# Designing a helical minibinder against a protein adenylyltransferase

The starting design was an 88-residue minibinder of three helices, modelled against a protein adenylyltransferase, possibly a single domain of that enzyme. A structure prediction model produced all the structures and binding outcomes described here, so none is a measurement.

Target sequence: MNAEEIKKKAVPILKRYGVARAGVFGSMARGDAGAGSDVDILVELPKGASLLDLAGLKIELEGGLGNEVDVLTYNSLYPLLKERILSEEVAIL

Starting binder sequence: MLEEFKRIFKELVRQFRIILKRLEDEEIRSFFKEQFEIKKSAIERLIKRLEEGPTEETEEELDDYLMDFYQLAQNAKQAYKFEEEARQ

Modelled complex:
């Protein structure tokens, strides 16, 4: 699965959760993913999003993509990781 | 709602401890361990406060702290993934 396939499947789900900005990073974005690799997704959650909204989004993305999905938010990236993660990011929404 | 928050919190603590044991870089592990202990203690106090007297304000604060704790765990997981990738 590549970033274009992830975009097609994930964007409808992301929009239902009010997400207007998102990207893929990690092995799927680099194109070196093996079978069973996680999908790493960055999102900007809408203001007021709850913990349960984030949990629901993760579950729906996993169902739609058929993979484990790790969801991070742009504003939560720790400085020691941020440059590398953003350098890998492929925008999907 | 409180029971679901407690379940999520317990799972995050368990996952975080696994990540901390697997991180190899001592400076990175020490950083995440310190953040983990600070945020865990704050969440424990909020849970106790909510058990003693539920209020919407306390529930919202707990939600915010758990969201932050979830993101801390995800950042620690990414640090571990980067270490794992460097070993390949």
């Amino acid at each position: 699965m590549n970033a274009e396939e992830i975009k097609k499947k994930a964007v409808p789900i992301l929009k239902r959760y009010g997400v207007a900005r998102a990207g893929v990073f990690g092995s799927m974005a680099r194109g070196d993913a093996g079978a069973g690799s996680d999908v790493d997704i960055l999102v900007e959650l809408p203001k007021g999003a709850s913990l349960l909204d984030l949990a629901g989004l993760k579950i729906e993305l996993e169902g739609g993509l058929g993979n484990e999905v790790d969801v991070l938010t742009y504003n939560s990236l720790y400085p020691l990781l941020k440059e590398r993660i953003l350098s890998e990011e492929v925008a999907i929404l | 709602m409180l029971e679901e928050f407690k379940r999520i919190f317990k799972e995050l603590v368990r996952q975080f401890r696994i990540i901390l044991k697997r991180l190899e870089d001592e400076e990175i592990r020490s950083f995440f361990k310190e953040q983990f202990e600070i945020k865990k203690s704050a969440i424990e106090r909020l849970i106790k406060r909510l058990e003693e007297g539920p209020t919407e304000e306390t529930e919202e604060e707990l939600d915010d702290y758990l969201m932050d704790f979830y993101q801390l765990a995800q950042n620690a997981k990414q640090a571990y993934k980067f270490e794992e990738e460097a070993r390949q």

The binder's third helix lay across the target and made most of the contacts. Its early turns, together with the first helix, covered a hydrophobic patch formed by target Leu51, Leu52 and Leu54. Its middle hydrogen-bonded to the target backbone at Thr73, Ser76 and Tyr78, while the second helix also reached target Tyr78. Its far end formed salt bridges with target Asp38, Asp40, Asp70, Arg30 and Arg84.

Replacements always refer to the binder. Each mutant was built on, and compared with, the best design so far, called the working design.

## The third helix, from target Leu51 to Arg84

D63P was predicted to diminish binding. Binder Asp63 had rested against target Ser50 and Leu51 and hydrogen-bonded to the Leu51 backbone, whereas proline only grazed Leu51. Proline has no polar side chain and fits poorly within helices, so both the missing bond and local strain may have contributed.

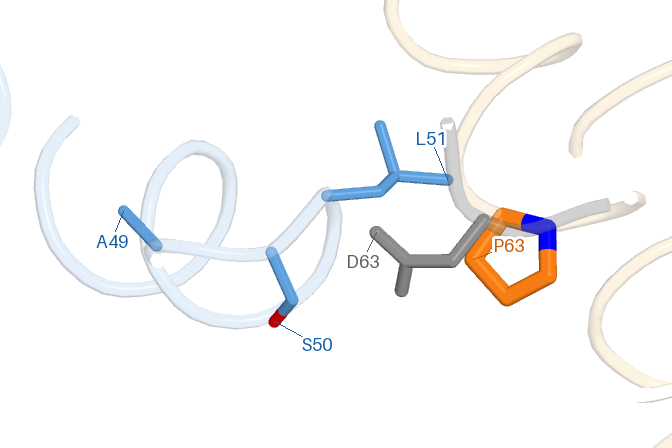
D63P beside target Ala49, Ser50 and Leu51, with the old side chain gray, the new one orange and target residues blue. Here and below, any dashes link polar atoms that lie close in one sampled model; the discussion ignores those that don't recur across predictions.

For M1S/D63A/L72Y/K81M, predicted binding was greatly reduced. The mutant could not be placed reliably on the target, leaving its contacts unknown. Alanine cannot reproduce the side-chain hydrogen bond of binder Asp63, nor methionine the salt bridges of binder Lys81, so weakening both ends of the interface was a plausible cause.

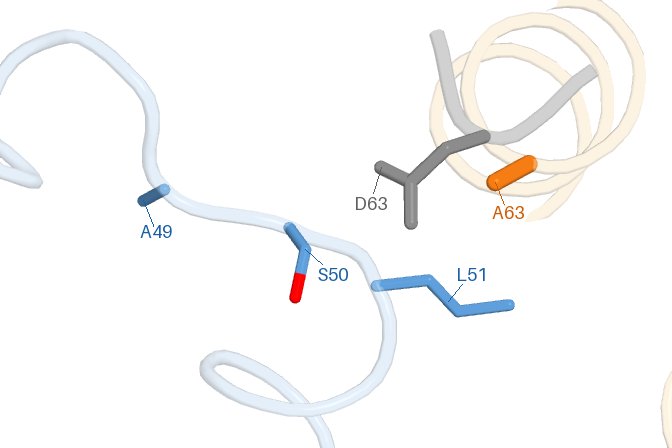
D63A near target Ala49, Ser50 and Leu51.

M1F/D63Y/A79K/F82Y was predicted to bind far worse. Binder Tyr63 lacked the backbone hydrogen bond, Phe1 made no stable contact, and Phe5 and Ile8 came away from target Leu51. Further along, binder Lys79 leaned on target Leu81 and Tyr82 added a hydrogen bond to target Glu88, but these gains apparently could not offset the loosened hydrophobic patch.

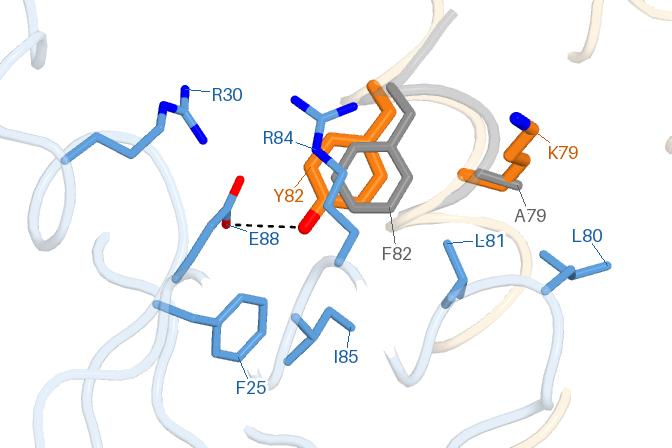
F82Y and A79K among target Leu81, Arg84, Ile85 and Glu88.

Predicted binding fell sharply with F31L/D63M/N75W/E85Q, and no trustworthy bound arrangement emerged. Binder Asn75 had hydrogen-bonded to the backbone of target Ser76 and Tyr78, a job for which bulky tryptophan seems ill suited. Binder Asp63 and the charge of Glu85 disappeared too, so no single replacement could be blamed.

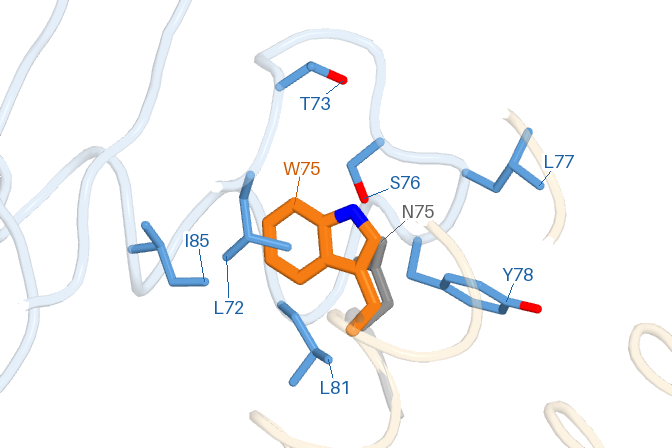
N75W near target Ser76, Leu77, Tyr78 and Leu81.

N75S/A79I/K81H/F82L was also predicted to diminish binding greatly. Binder Ser75 still touched target Tyr78 but was probably too short to make the backbone hydrogen bonds. His81, shorter than lysine and mostly neutral, gave up the salt bridges to the target's aspartates. Binder Ile79 met target Leu81, while Leu82 retained only target Arg84.

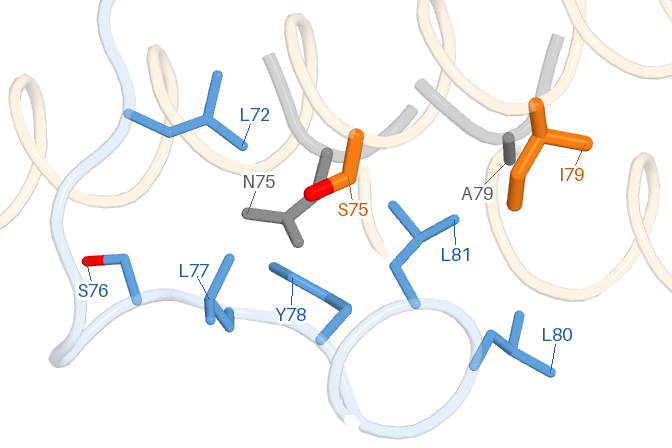
N75S and A79I beside target Ser76, Tyr78 and Leu81.

Y70F/L72M/A79V/F82I was predicted to boost binding and became the working design. Binder Tyr70 had contacted target Leu54; without the hydroxyl, Phe70 reached Leu51 and Lys58 as well. Val79 settled against target Leu81, which alanine had scarcely reached. Met72 stayed on target Tyr78, and Ile82 kept Arg84 but left Leu81 and Ile85. Closer hydrophobic packing probably explained the gain, although the credit could not be divided.

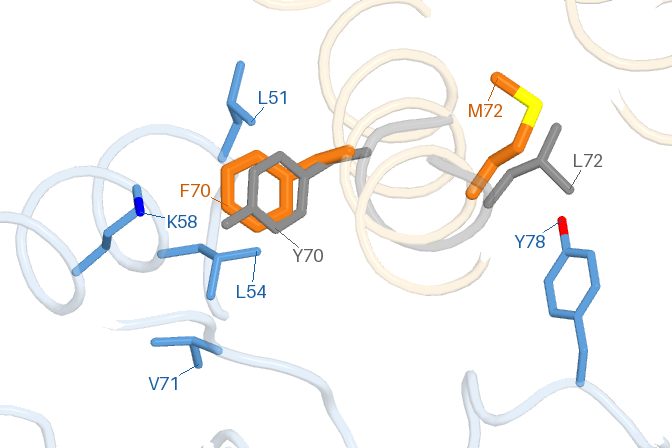
Y70F and L72M with target Leu51, Leu54, Lys58 and Tyr78.

I82Y left predicted binding essentially unchanged and was not kept. Isoleucine had touched only target Arg84, while tyrosine also covered Leu81 and Ile85 and hydrogen-bonded to Glu88. Meanwhile, binder Gln78 lost its hold on target Asp40 and Leu72, which may have cancelled the benefit.

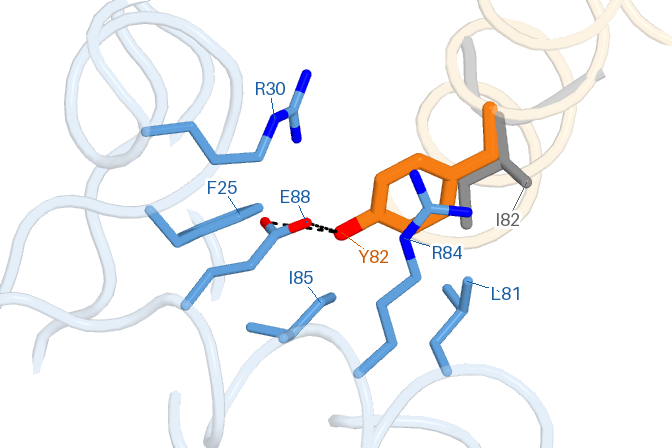
I82Y beside target Leu81, Arg84, Ile85 and Glu88.

M67A/N75H/Q78L/E85Q was predicted to bind worse. Binder His75 preserved the backbone hydrogen bonds and broadened its packing. However, Ala67 hardly reached target Leu51 and Leu54, which methionine had covered, and Leu78 could not hydrogen-bond to target Asp40. Binder Gln85 made only a neutral hydrogen bond to target Arg30. Several modest losses may have added up.

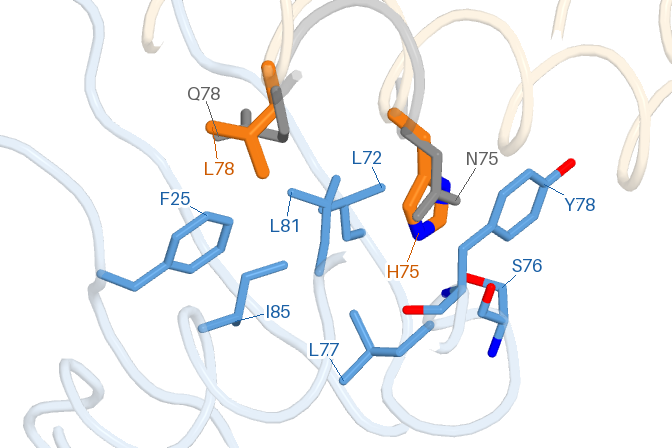
N75H and Q78L among target Phe25, Ser76, Tyr78, Leu81 and Ile85.

## The target's Ala49 loop and the surface toward Tyr78

Predicted binding was improved by M67Q, which was carried into the working design. Glutamine kept methionine's contacts with target Ser50 and Leu51, gave up Leu54, and hydrogen-bonded to the backbone of target Ala49. Binder Gln71 also gained a bond to the backbone of target Val71. This lone replacement suggested that an amide of similar length, able to pair with exposed backbone, suited the edge of the hydrophobic patch.

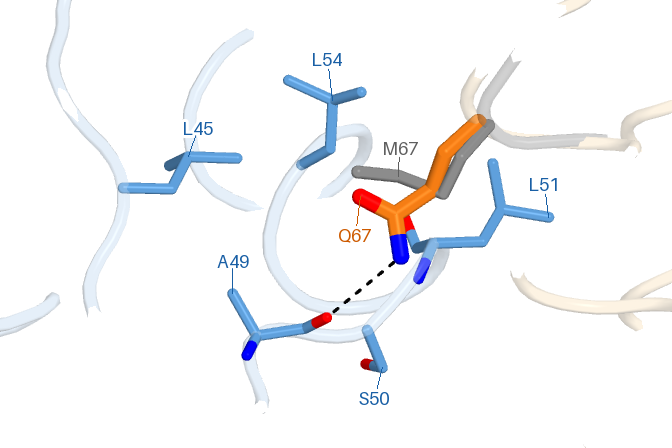
M67Q beside target Ala49, Ser50, Leu51 and Leu54.

With L66M/F70L/Q74L/E85K, predicted binding stayed about the same, and the working design stood. Binder Met66 and Leu74 kept their predecessors' contacts, while Leu70 held target Leu54 but lost Lys58. Binder Lys85 brought a positive charge near target Arg30, yet found a salt bridge with target Asp32, perhaps compensating for the repulsion.

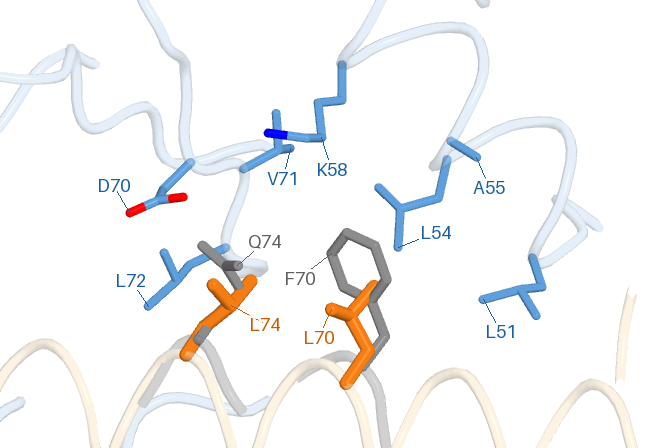
Q74L and F70L with target Leu54, Lys58, Asp70 and Leu72.

Q71N/M72F/Q78L/V79K was predicted to bind much worse. Binder Gln71 had hydrogen-bonded to target Ser76 and the backbone of Val71 and Thr73; asparagine, one carbon shorter, lost these bonds. Binder Phe72 merely brushed target Tyr78, Lys79 left target Leu81, and Leu78 lacked the bond to target Asp40. The center of the interface seemed to depend on precise side-chain reach.

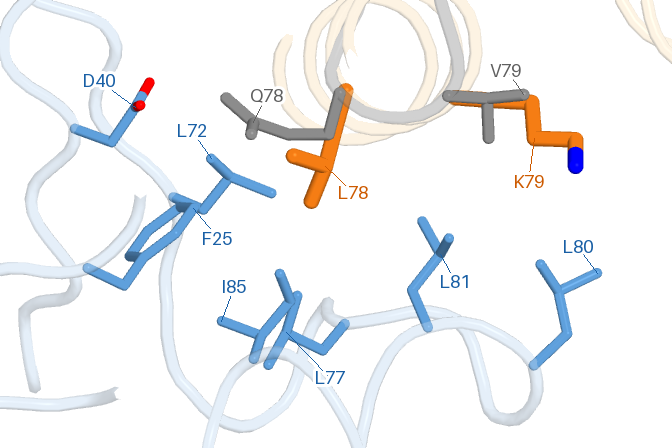
Q78L and V79K near target Phe25, Asp40, Leu81 and Ile85.

A large drop in predicted binding followed E4D/F32Y/Q67M/N75L. Returning to methionine at binder position 67 removed the bond to target Ala49, undoing an earlier gain. Binder Leu75 lay against target Tyr78 and Leu81 but could not hydrogen-bond to the backbone, probably a further cost. Binder Tyr32 slipped off target Tyr78, and Asp4 drew back from target Leu52.

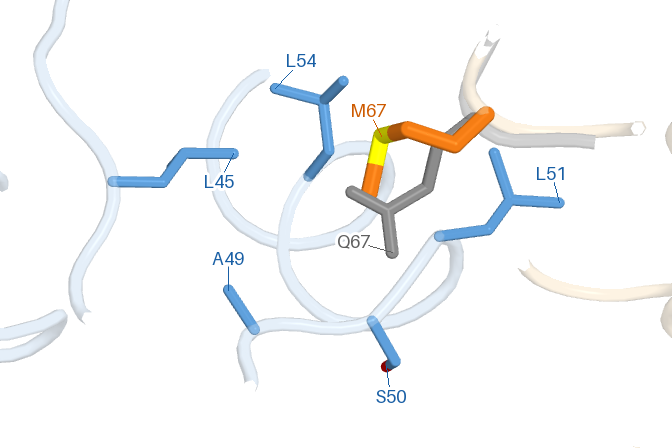
Q67M beside target Ala49, Ser50, Leu51 and Leu54.

L66A/F70H/V79I/I82L was predicted to diminish binding severely. The contacts explained this poorly, since every replaced position still touched the target. Binder His70 exchanged target Lys58 for Leu51, and binder Gln71 and Met72 lost their links to target Val71 and Tyr78, respectively. Small Ala66 and polar His70 may have covered the target's leucines less effectively.

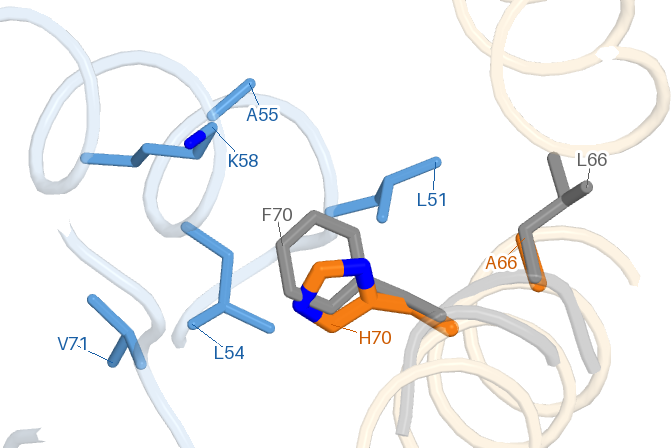
F70H and L66A with target Leu51, Leu54 and Lys58.

## The target's acidic cluster and neighboring hydrophobic surface

E4Q/Q74G/Q78V/I82Y made little difference to predicted binding and was set aside. Binder Gln4 stayed on target Leu52, but Gly74 surrendered most of glutamine's contact. Val78 lost the bond to target Asp40 while packing against target Phe25, Leu81 and Ile85, and Tyr82 again reached target Glu88. The Asp40 hydrogen bond therefore appeared dispensable, at least in this combination.

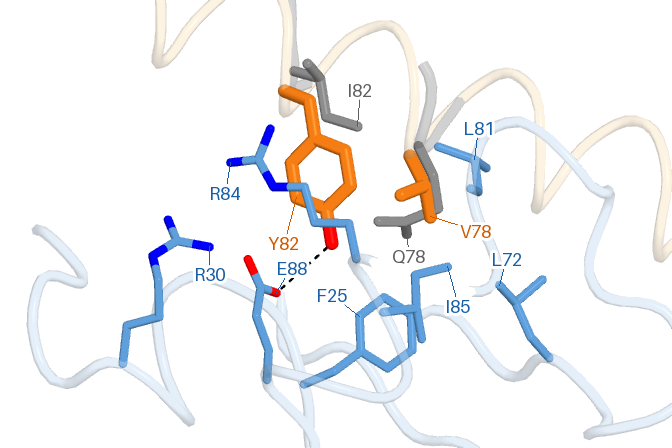
Q78V and I82Y among target Phe25, Leu81, Ile85 and Glu88.

Predicted binding was virtually unchanged by K77R, so lysine remained. Arginine kept the salt bridges to target Asp38 and Asp70 but missed Glu68. Either long, positively charged side chain seemed to serve this acidic surface.

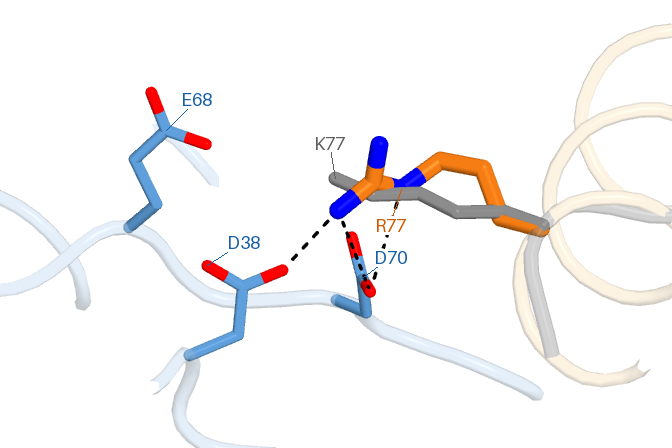
K77R facing target Asp38, Glu68 and Asp70.

E4D/Q78H/K81M/I82F was predicted to bind worse. Binder His78 maintained the hydrogen bond to target Asp40, and Phe82 added contact with target Leu81, while Asp4 retreated from target Leu52. The likeliest cost was binder Met81, which had lysine's reach but no charge to pair with target Asp38, Asp40 and Asp70.

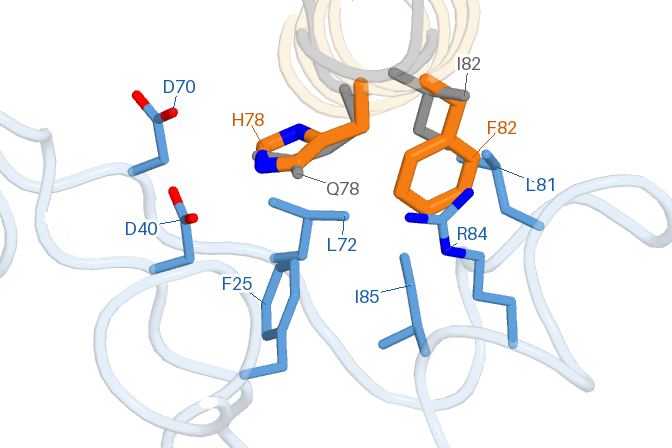
Q78H and I82F near target Phe25, Asp40, Leu81 and Arg84.

## The side chains around target Tyr78

For F31I/F32Y/K39M/M72W, predicted binding was much reduced. Binder Phe31, Phe32 and Met72 had clustered around target Tyr78, with Lys39 at the fringe. Of the replacements, only Tyr32 held steady contact with it. Isoleucine may have been too short and tryptophan too bulky to maintain this cradle around the ring.

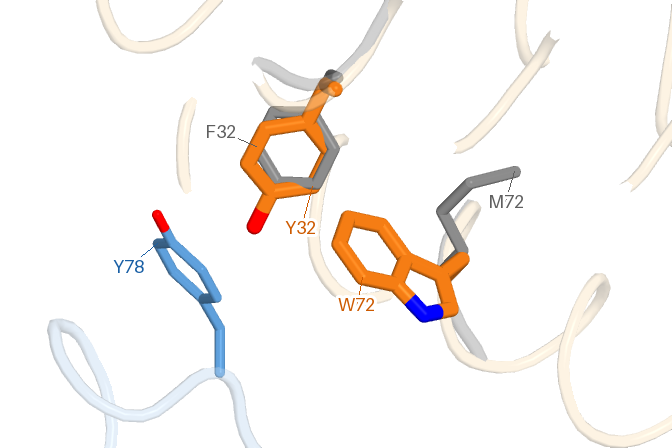
M72W and F32Y around target Tyr78.

## What the target asks of a binder

The best design overall carried M67Q/Y70F/L72M/A79V/F82I. It was predicted to bind far better than the starting design, and its interface was modelled with confidence.

Final binder sequence: MLEEFKRIFKELVRQFRIILKRLEDEEIRSFFKEQFEIKKSAIERLIKRLEEGPTEETEEELDDYLQDFFQMAQNAKQVYKIEEEARQ

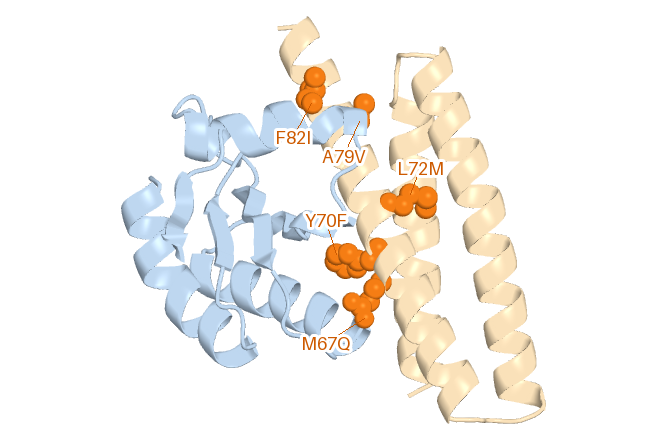
The whole final complex, with the target pale blue, the binder pale orange and the side chains that differ from the start as orange spheres.

The predictions favored polar side chains that could reach exposed target backbone: binder Asp63 for Leu51, Gln67 for Ala49, Gln71 for Val71 and Thr73, and Asn75 for Ser76 and Tyr78. They also favored hydrophobic cover, with binder Phe5, Ile8, Leu66 and Phe70 over the target's leucine patch, Phe31, Phe32 and Met72 around target Tyr78, and Val79 on target Leu81. The acidic cluster was best met by positive charges, with lysine at binder position 81 and lysine or arginine at 77. Binder positions 74, 78, 82 and 85 appeared more forgiving.

The predictions argued against proline at binder position 63. More tentatively, because these replacements came in groups, they disfavored other departures from Asp63, shortening Gln71, replacing Asn75, aromatic rings at 72, lysine at 79 and losing the charge at 81.